# Editing a nanobody against a DUF669 domain-containing protein

The target, a DUF669 domain-containing protein or possibly one domain of it: MVLLPKVFVPSEAETSSFDPIPAGWYEAEIIKSALKDTNDKQGKYISFVFRVLDGEHKSRQIFANLNIVNKSEIAVKIANGDLKAICKAVGLNEDEELEDTVDLHNIPMAIKVTVKAETAQWPAKNEIKGYKSLDDSPLD

The starting nanobody: QVQLQESGGGLVQAGGSLRLSCAASGSTESPKWMGWYRQAPGKQREFVAISRKSNDLSAGSVKGRFTISRDNAKNTVYLQMNSLEPEDTAVYYCNVRLSGKKYWGQGTQVTVSA

Backbone model:
Amino acid sequence: MVLLPKVFVPSEAETSSFDPIPAGWYEAEIIKSALKDTNDKQGKYISFVFRVLDGEHKSRQIFANLNIVNKSEIAVKIANGDLKAICKAVGLNEDEELEDTVDLHNIPMAIKVTVKAETAQWPAKNEIKGYKSLDDSPLD
Amino acid sequence: QVQLQESGGGLVQAGGSLRLSCAASGSTESPKWMGWYRQAPGKQREFVAISRKSNDLSAGSVKGRFTISRDNAKNTVYLQMNSLEPEDTAVYYCNVRLSGKKYWGQGTQVTVSA
């Protein structure tokens, strides 16, 4: 006989918190950022961690990687466009320099979340496909 | 050592006003930005307002009622809170970007009674 130290209720326990949240727009903020090398060491990306701030999926974390140094010119253009959208979403003026991504942290914005389907190699996951200020967002 | 001195909280009736202040000391550098966050019991901390060199930004829930301002000579940020509502009840935290780090105040309680 094994008595649990407190009552366990299966429906109250968190199951995999890594299941994707539904596609849509969410209010979120950046809580962490870091500059990292790609696995092959030939590029660099900014790793952002977003935390959902409201709704049914409050506190869920979603990662975004912006390939700011990459042999693909298209990847760099996408990453620079995303970074520009993030800066605008937190209210930085167009001519304001960004020296440290910590200055983007903890300011709410709207993020467009999608679900990338499971593949043979990877489970289904969330991706971020857009960033807007809350004043400009479709959130209601 | 950077230190933050918050003041101005208290108890007020709905419709009333309070003015919070937060003075940063212990550095010769001016803060890059200064701002306010709040946390109600049982809730996550939420953004209220930030004053940056180029502009100010306020959360939608307080827009038109709260005004952030700075006195750069004193490294002090203010939050003028007007038309207070019971849902504004929270601990208000100063948050300051100074010398490459972020600093948090100890918080000041604001209580708005119906």
């Amino acid at each position: 006989m094994v008595l649990l130290p407190k009552v366990f209720v299966p429906s109250e326990a968190e199951t995999s918190s890594f299941d994707p949240i539904p596609a849509g727009w969410y209010e979120a903020e950046i809580i962490k950022s870091a500059l990292k090398d790609t696995n092959d060491k030939q590029g660099k990306y900014i790793s952002f961690v977003f935390r959902v701030l409201d709704g049914e999926h409050k506190s869920r974390q979603i990662f975004a990687n912006l390939n700011i140094v990459n042999k693909s010119e298209i990847a760099v253009k996408i990453a620079n466009g995303d970074l520009k959208a993030i800066c605008k979403a937190v209210g930085l003026n167009e001519d304001e320099e960004l020296e440290d991504t910590v200055d983007l942290h903890n300011i709410p914005m709207a993020i467009k979340v999608t679900v990338k389907a499971e593949t043979a190699q990877w489970p289904a996951k969330n991706e971020i496909k857009g960033y807007k200020s809350l004043d400009d967002s479709p959130l209601d | 050592q950077v230190q933050l001195q918050e003041s101005g909280g208290g108890l007020v009736q709905a419709g009333g006003s309070l003015r919070l202040s937060c003075a940063a000391s212990g550095s010769t550098e001016s803060p890059k930005w200064m701002g306010w966050y709040r946390q109600a019991p049982g809730k996550q901390r939420e953004f209220v307002a930030i004053s940056r060199k180029s502009n100010d930004l306020s959360a939608g829930s307080v827009k038109g009622r709260f005004t952030i301002s700075r006195d750069n000579a004193k490294n002090t940020v203010y939050l003028q809170m007007n038309s207070l509502e019971p849902e504004d009840t929270a601990v208000y935290y100063c948050n300051v970007r100074l010398s490459g780090k972020k600093y948090w105040g100890q918080g000041t309680q604001v209580t708005v009674s119906a």

Residues are numbered sequentially along each chain, without an antibody numbering scheme. All structures and outcomes here were computed, with predicted complexes judged at their interface, and nothing was measured.

The site combined hydrophobic target residues (Val90, Leu92, Val102, Ile107, Pro108) with acidic ones (Glu96, Glu99, Asp100, Asp103, Asp135), spread over helices and loops. The nanobody met it with all three CDR loops and part of its framework.

## 1. W33R

Trp33, in the binder's CDR1, hydrogen-bonded to target Asp103. With W33R, predicted binding suffered badly. Arg33 bonded to the backbone of target Asp103 and His105 and rested against Ile107, contacts that do not explain the loss. The edit was dropped.

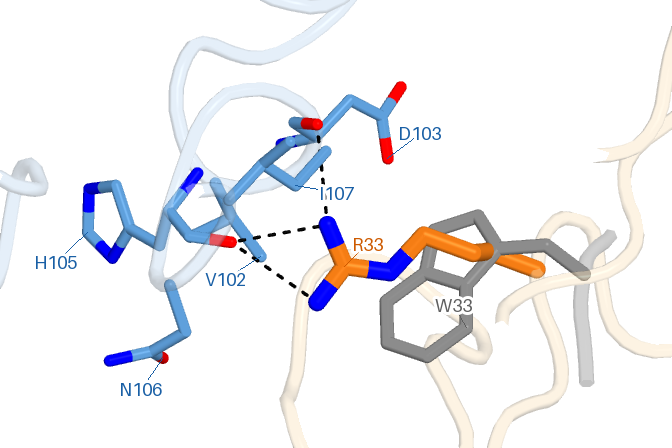
W33R near target Asp103, His105 and Ile107, with the old side chain gray, the new one orange and target residues blue. Only one of the repeated predictions is pictured each time, with dashes for its possible hydrogen bonds; the text counts only contacts that most of the models share.

## 2. I50V/R52Y/K102P

In CDR2, Ile50 grazed target Ile107, while Arg52 bonded to the backbone of target Val90 and Gly91 and lay against Leu92. Lys102, in CDR3, touched target Val102. The result was a much worse predicted binder, with no reliable placement on the target. No single edit could be blamed, and none was kept.

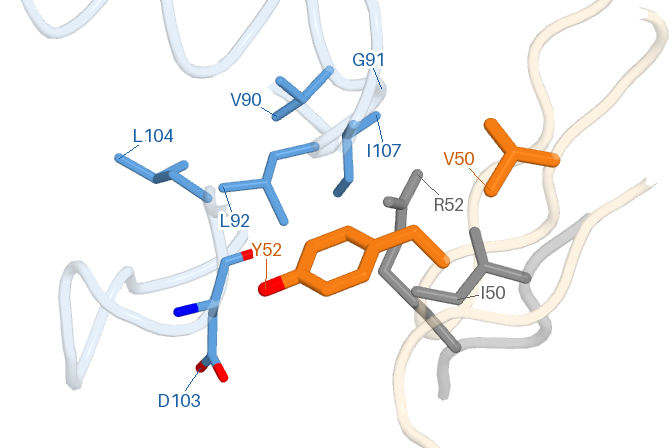
R52Y and I50V near target Val90, Gly91, Leu92 and Ile107.

## 3. I50F/R52Q/S54K

This variant changed Ile50 and Arg52 along with their CDR2 neighbor Ser54, which touched target Asn93 and hydrogen-bonded to Glu96. It was a far weaker predicted hit than the parent sequence and was discarded. Its position was uncertain, though larger side chains at 50 and 54 may have crowded the interface.

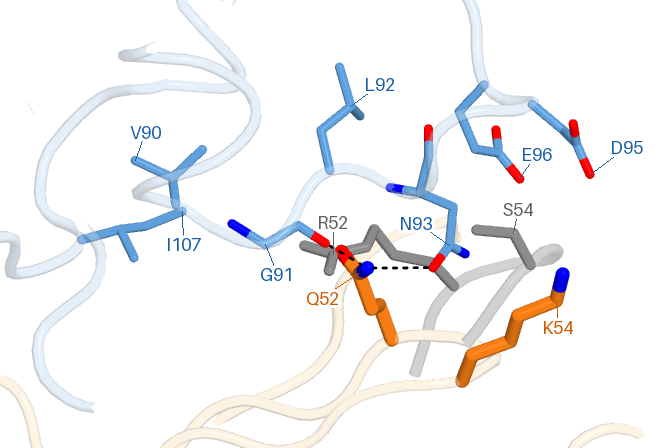
R52Q and S54K near target Gly91, Asn93 and Glu96.

## 4. S54A/L57I

Ser54 offered its hydroxyl to target Glu96, and Leu57, also in CDR2, brushed target Val90 and Ile107. Predicted binding fell sharply, and the parent sequence stayed. No convincing complex emerged. Losing the hydroxyl is a plausible cause, although isoleucine's branching could also have mattered.

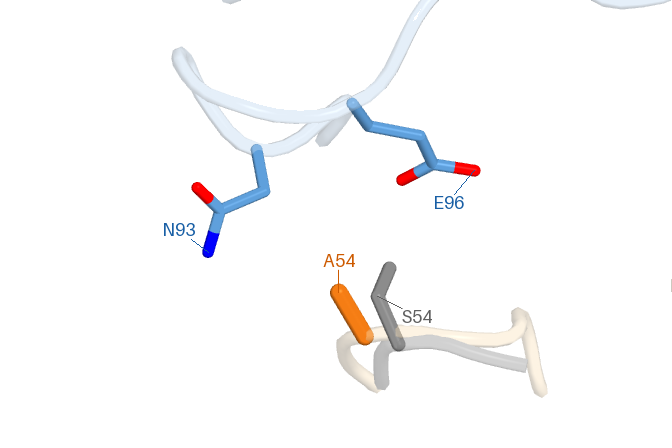
S54A beside target Asn93 and Glu96.

## 5. K32E/R97Q

Lys32 in CDR1 formed a salt bridge with target Asp103, and Arg97 in CDR3 paired with both Asp100 and Asp103. The edits gave a much poorer predicted binder without a dependable pose, and were dropped. Removing positive charge and adding a carboxylate probably suited this acidic patch badly.

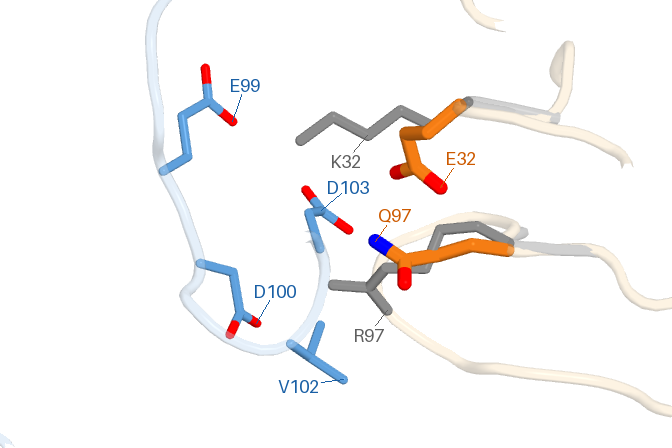
R97Q and K32E near target Glu99, Asp100 and Asp103, with the variant laid onto the earlier design's pose.

## 6. L57K

Leu57 made only glancing contact with target Val90 and Ile107. The binder with L57K was a stronger predicted hit and became the parent sequence. Lys57 settled against both residues and formed a salt bridge with target Asp135, while binder Arg97 lost its bridge to Asp100. Lysine likely fitted because its hydrocarbon stem could cover the hydrophobic patch while its tip reached an acid.

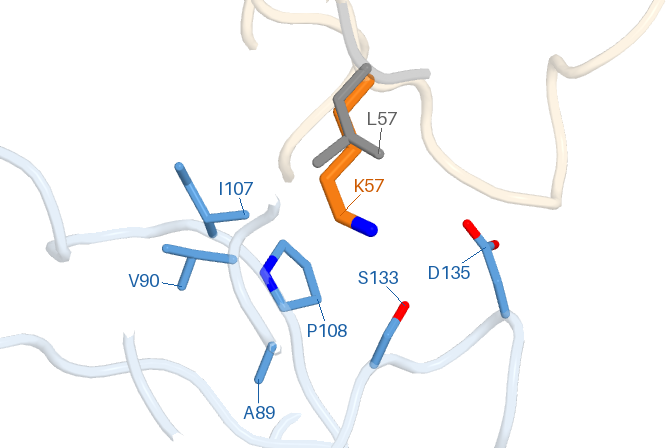
L57K among target Val90, Ile107 and Asp135.

## 7. W33R/R97H

Trp33 now lay against target Asp103 and Ile107, still bonding to the former, while Arg97 only skimmed target Val102 and Asp103. Predicted binding improved, and both edits were carried forward.

Arg33 again bonded to the backbone of target Asp103 and His105. His97 rested on target Val102 and hydrogen-bonded to Asp103, and binder Ile50 closed onto Ile107. Since W33R had hurt on its own, context evidently mattered. Histidine may have left Arg33 more room, but Lys57 was also new since that attempt.

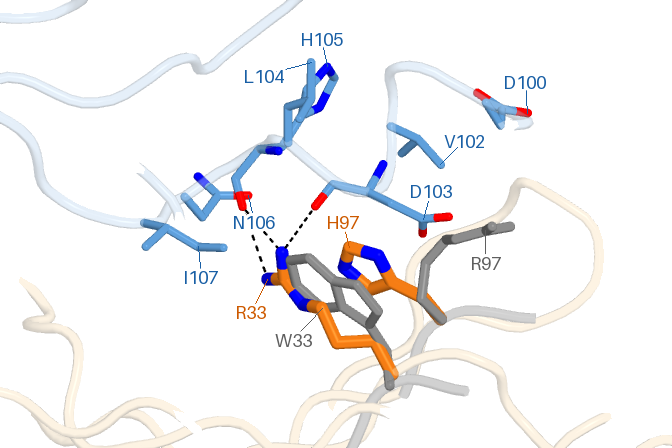
W33R and R97H around target Val102, Asp103, His105 and Ile107.

## 8. R52E/S54F/H97E

Arg52 held the backbone of target Val90 and Gly91, Ser54 bonded to Glu96, and His97 to Asp103. This variant was predicted to be a far worse binder and was set aside. It had no trustworthy pose, perhaps because it brought negative charge to an acidic surface and replaced hydrogen-bond donors.

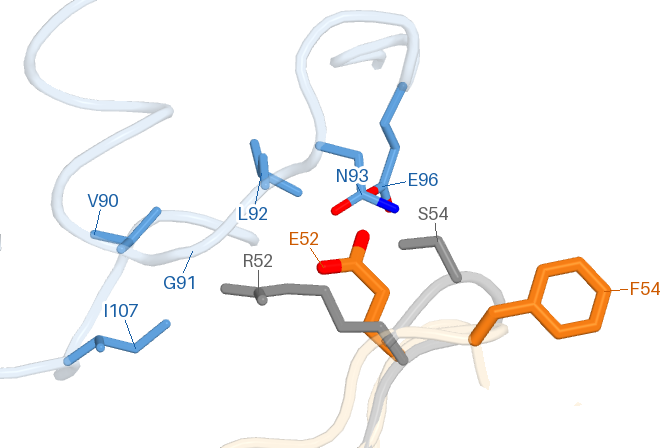
R52E and S54F near target Val90, Gly91 and Glu96, with the variant laid onto the earlier design's pose.

## 9. R33T/I50T/H97E

Arg33 and Ile50 both touched target Ile107, and His97 sat against Val102 and Asp103. The binder with these edits was a much weaker predicted hit, so the parent sequence remained. Neither threonine kept a steady contact, and Glu97 lay close to target Asp103. Short reach and charge repulsion probably both contributed.

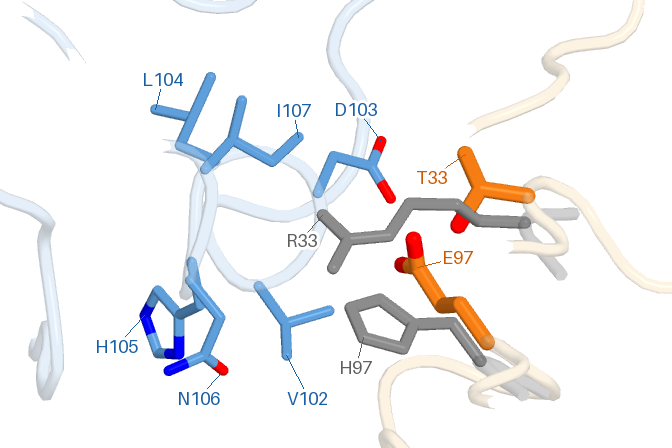
H97E and R33T near target Val102, Asp103 and Ile107.

## 10. R33Q/R52K

Both arginines gripped target backbone, Arg33 at Asp103 and His105, and Arg52 at Val90 and Gly91. Modelled binding suffered heavily, and the edits were dropped. Gln33 kept the bond to Asp103 but lost His105 and Ile107; Lys52 kept Val90 but lost Gly91 and Leu92. These narrower side chains apparently covered too little of the site.

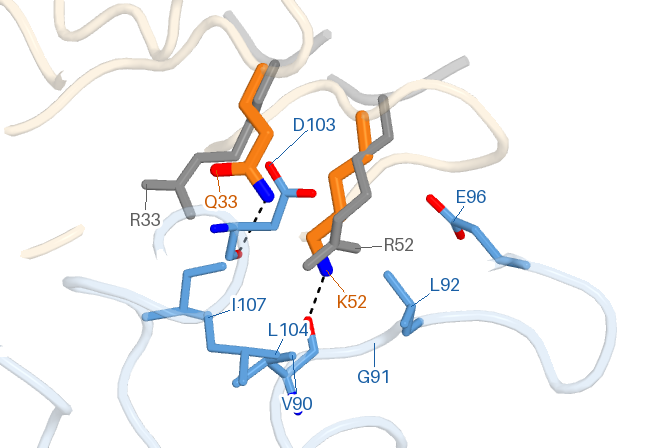
R52K and R33Q near target Val90, Gly91, Leu92 and Asp103.

## 11. K32L/S54V/H97P

Lys32 by now paired with target Glu99, while Ser54 and His97 bonded to Glu96 and Asp103. The outcome was a far worse predicted binder that could not be placed with confidence, and it was not kept. A likely reason is that none of the new side chains could hydrogen-bond to those acids.

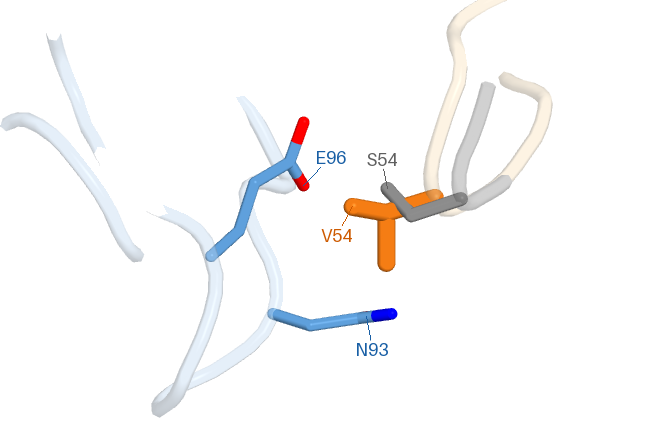
S54V beside target Asn93 and Glu96, with the variant laid onto the earlier design's pose.

## 12. K57L/H97K/K102S

Lys57 lay on target Val90 and Ile107, His97 met Val102 and Asp103, and Lys102 touched Val102 and bonded to His105 and Asn106. The variant was a comparable predicted hit to the parent sequence, which was retained. Leu57 made only light contact and Ser102 nothing steady, but Lys97 bonded to target Asn106. That may have compensated, and it suggests that neither original lysine was indispensable.

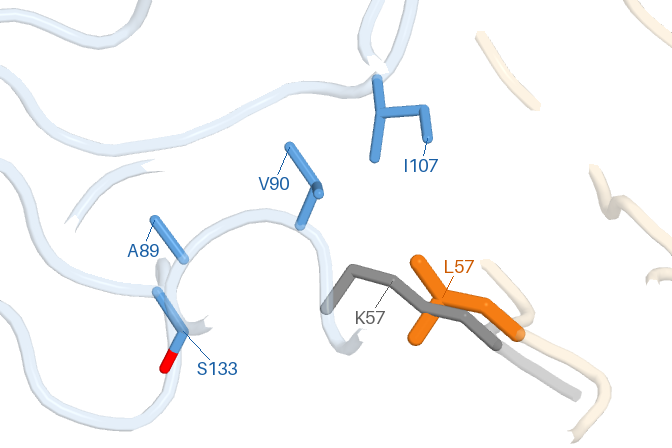
K57L near target Val90 and Ile107.

## 13. S99G

Ser99, in the binder's CDR3, had no lasting contact with the target. Predicted binding was essentially unaffected by S99G, and the edit was not adopted here. Gly99 also stayed out of steady contact, which probably explains the indifference.

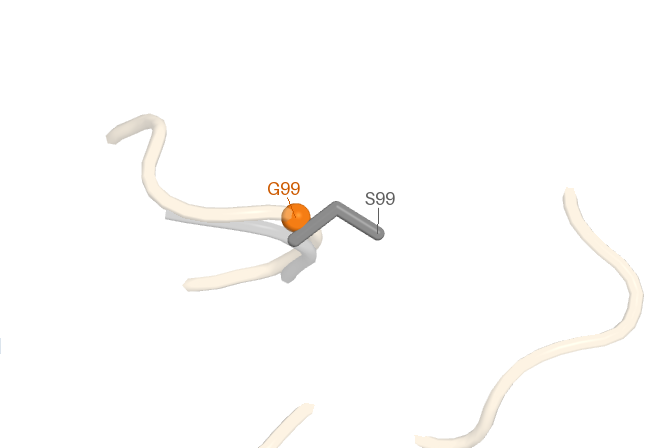
S99G, with no target residue close enough to be drawn.

## 14. I50F/G100T

Ile50 rested on target Ile107, and binder Gly100, in CDR3, grazed target Asp100 and Val102. The pair made a much worse predicted binder, with no credible pose, and was discarded. Phenylalanine may have been too bulky, or threonine may have restricted a turn that needed glycine.

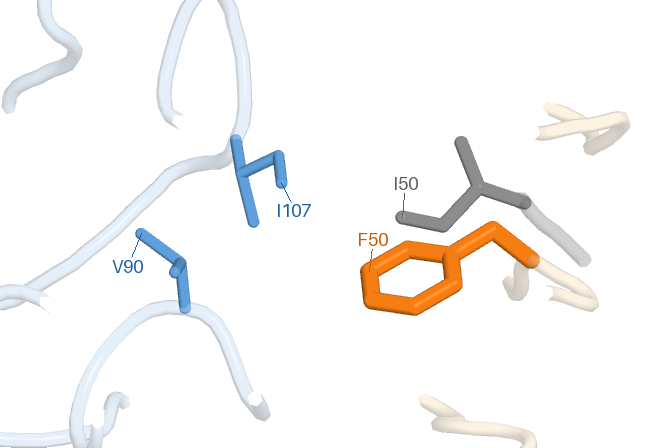
I50F near target Val90 and Ile107.

## 15. R52Y/N55S/S99G

Arg52 bonded to the backbone of target Val90 and Gly91, Asn55 in CDR2 bonded to Gly91 and Asn93, and Ser99 had no steady partner. The binder with these edits was a stronger predicted hit and replaced the parent sequence.

Tyr52 lay across target Leu92, Glu96 and Asp103 and bonded to the backbone of Glu97. Ser55 touched target Leu92 and bonded to Asn93 and Glu96, while Gly99 still had no steady contact. With S99G neutral alone, the gain probably came from CDR2, though its two edits were not separated. R52Y had also appeared in the unsuccessful variant 2, so its value may depend on its neighbors.

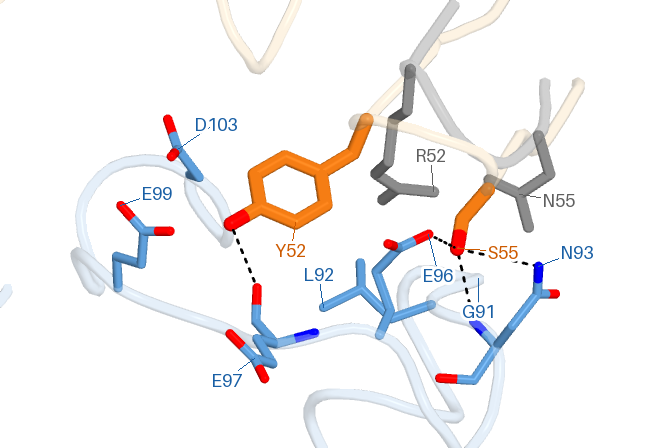
R52Y and N55S among target Leu92, Asn93, Glu96, Glu97 and Asp103.

## What this target wants

The best design carried W33R/R52Y/N55S/L57K/R97H/S99G. It had a confidently modelled interface and was predicted to bind far better than the start.

Its sequence: QVQLQESGGGLVQAGGSLRLSCAASGSTESPKRMGWYRQAPGKQREFVAISYKSSDKSAGSVKGRFTISRDNAKNTVYLQMNSLEPEDTAVYYCNVHLGGKKYWGQGTQVTVSA

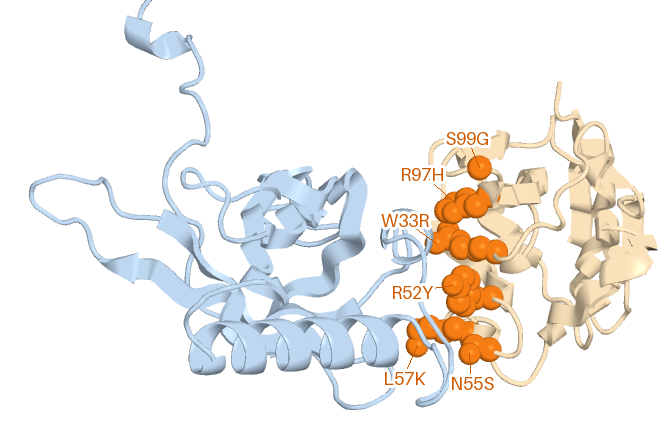
The final complex, with the target pale blue, the binder pale orange and side chains that differ from the start as orange spheres.

The predictions favor hydrogen-bond donors and positive charge facing the target's acids: binder Lys32 and Lys53 at Glu99, Lys57 and Lys63 at Asp135, and His97 at Asp103. Arg33, reaching the backbone of target Asp103 and His105, was favored alongside His97 and Lys57, but not as a lone edit.

In CDR2, they favor an aromatic Tyr52 over target Leu92, accompanied by small hydroxyl side chains, Ser54 and Ser55, at Glu96. Hydrophobic binder residues Phe47 and Ile50 covered target Ile107, while Tyr37 and Lys102 bonded to Asn106. Binder position 99 tolerated either serine or glycine.

The predictions argue against glutamate at binder positions 32, 52 or 97, against replacing Ser54, and against changing the size of Ile50. Each of those edits came with others, so these warnings rest on patterns across variants.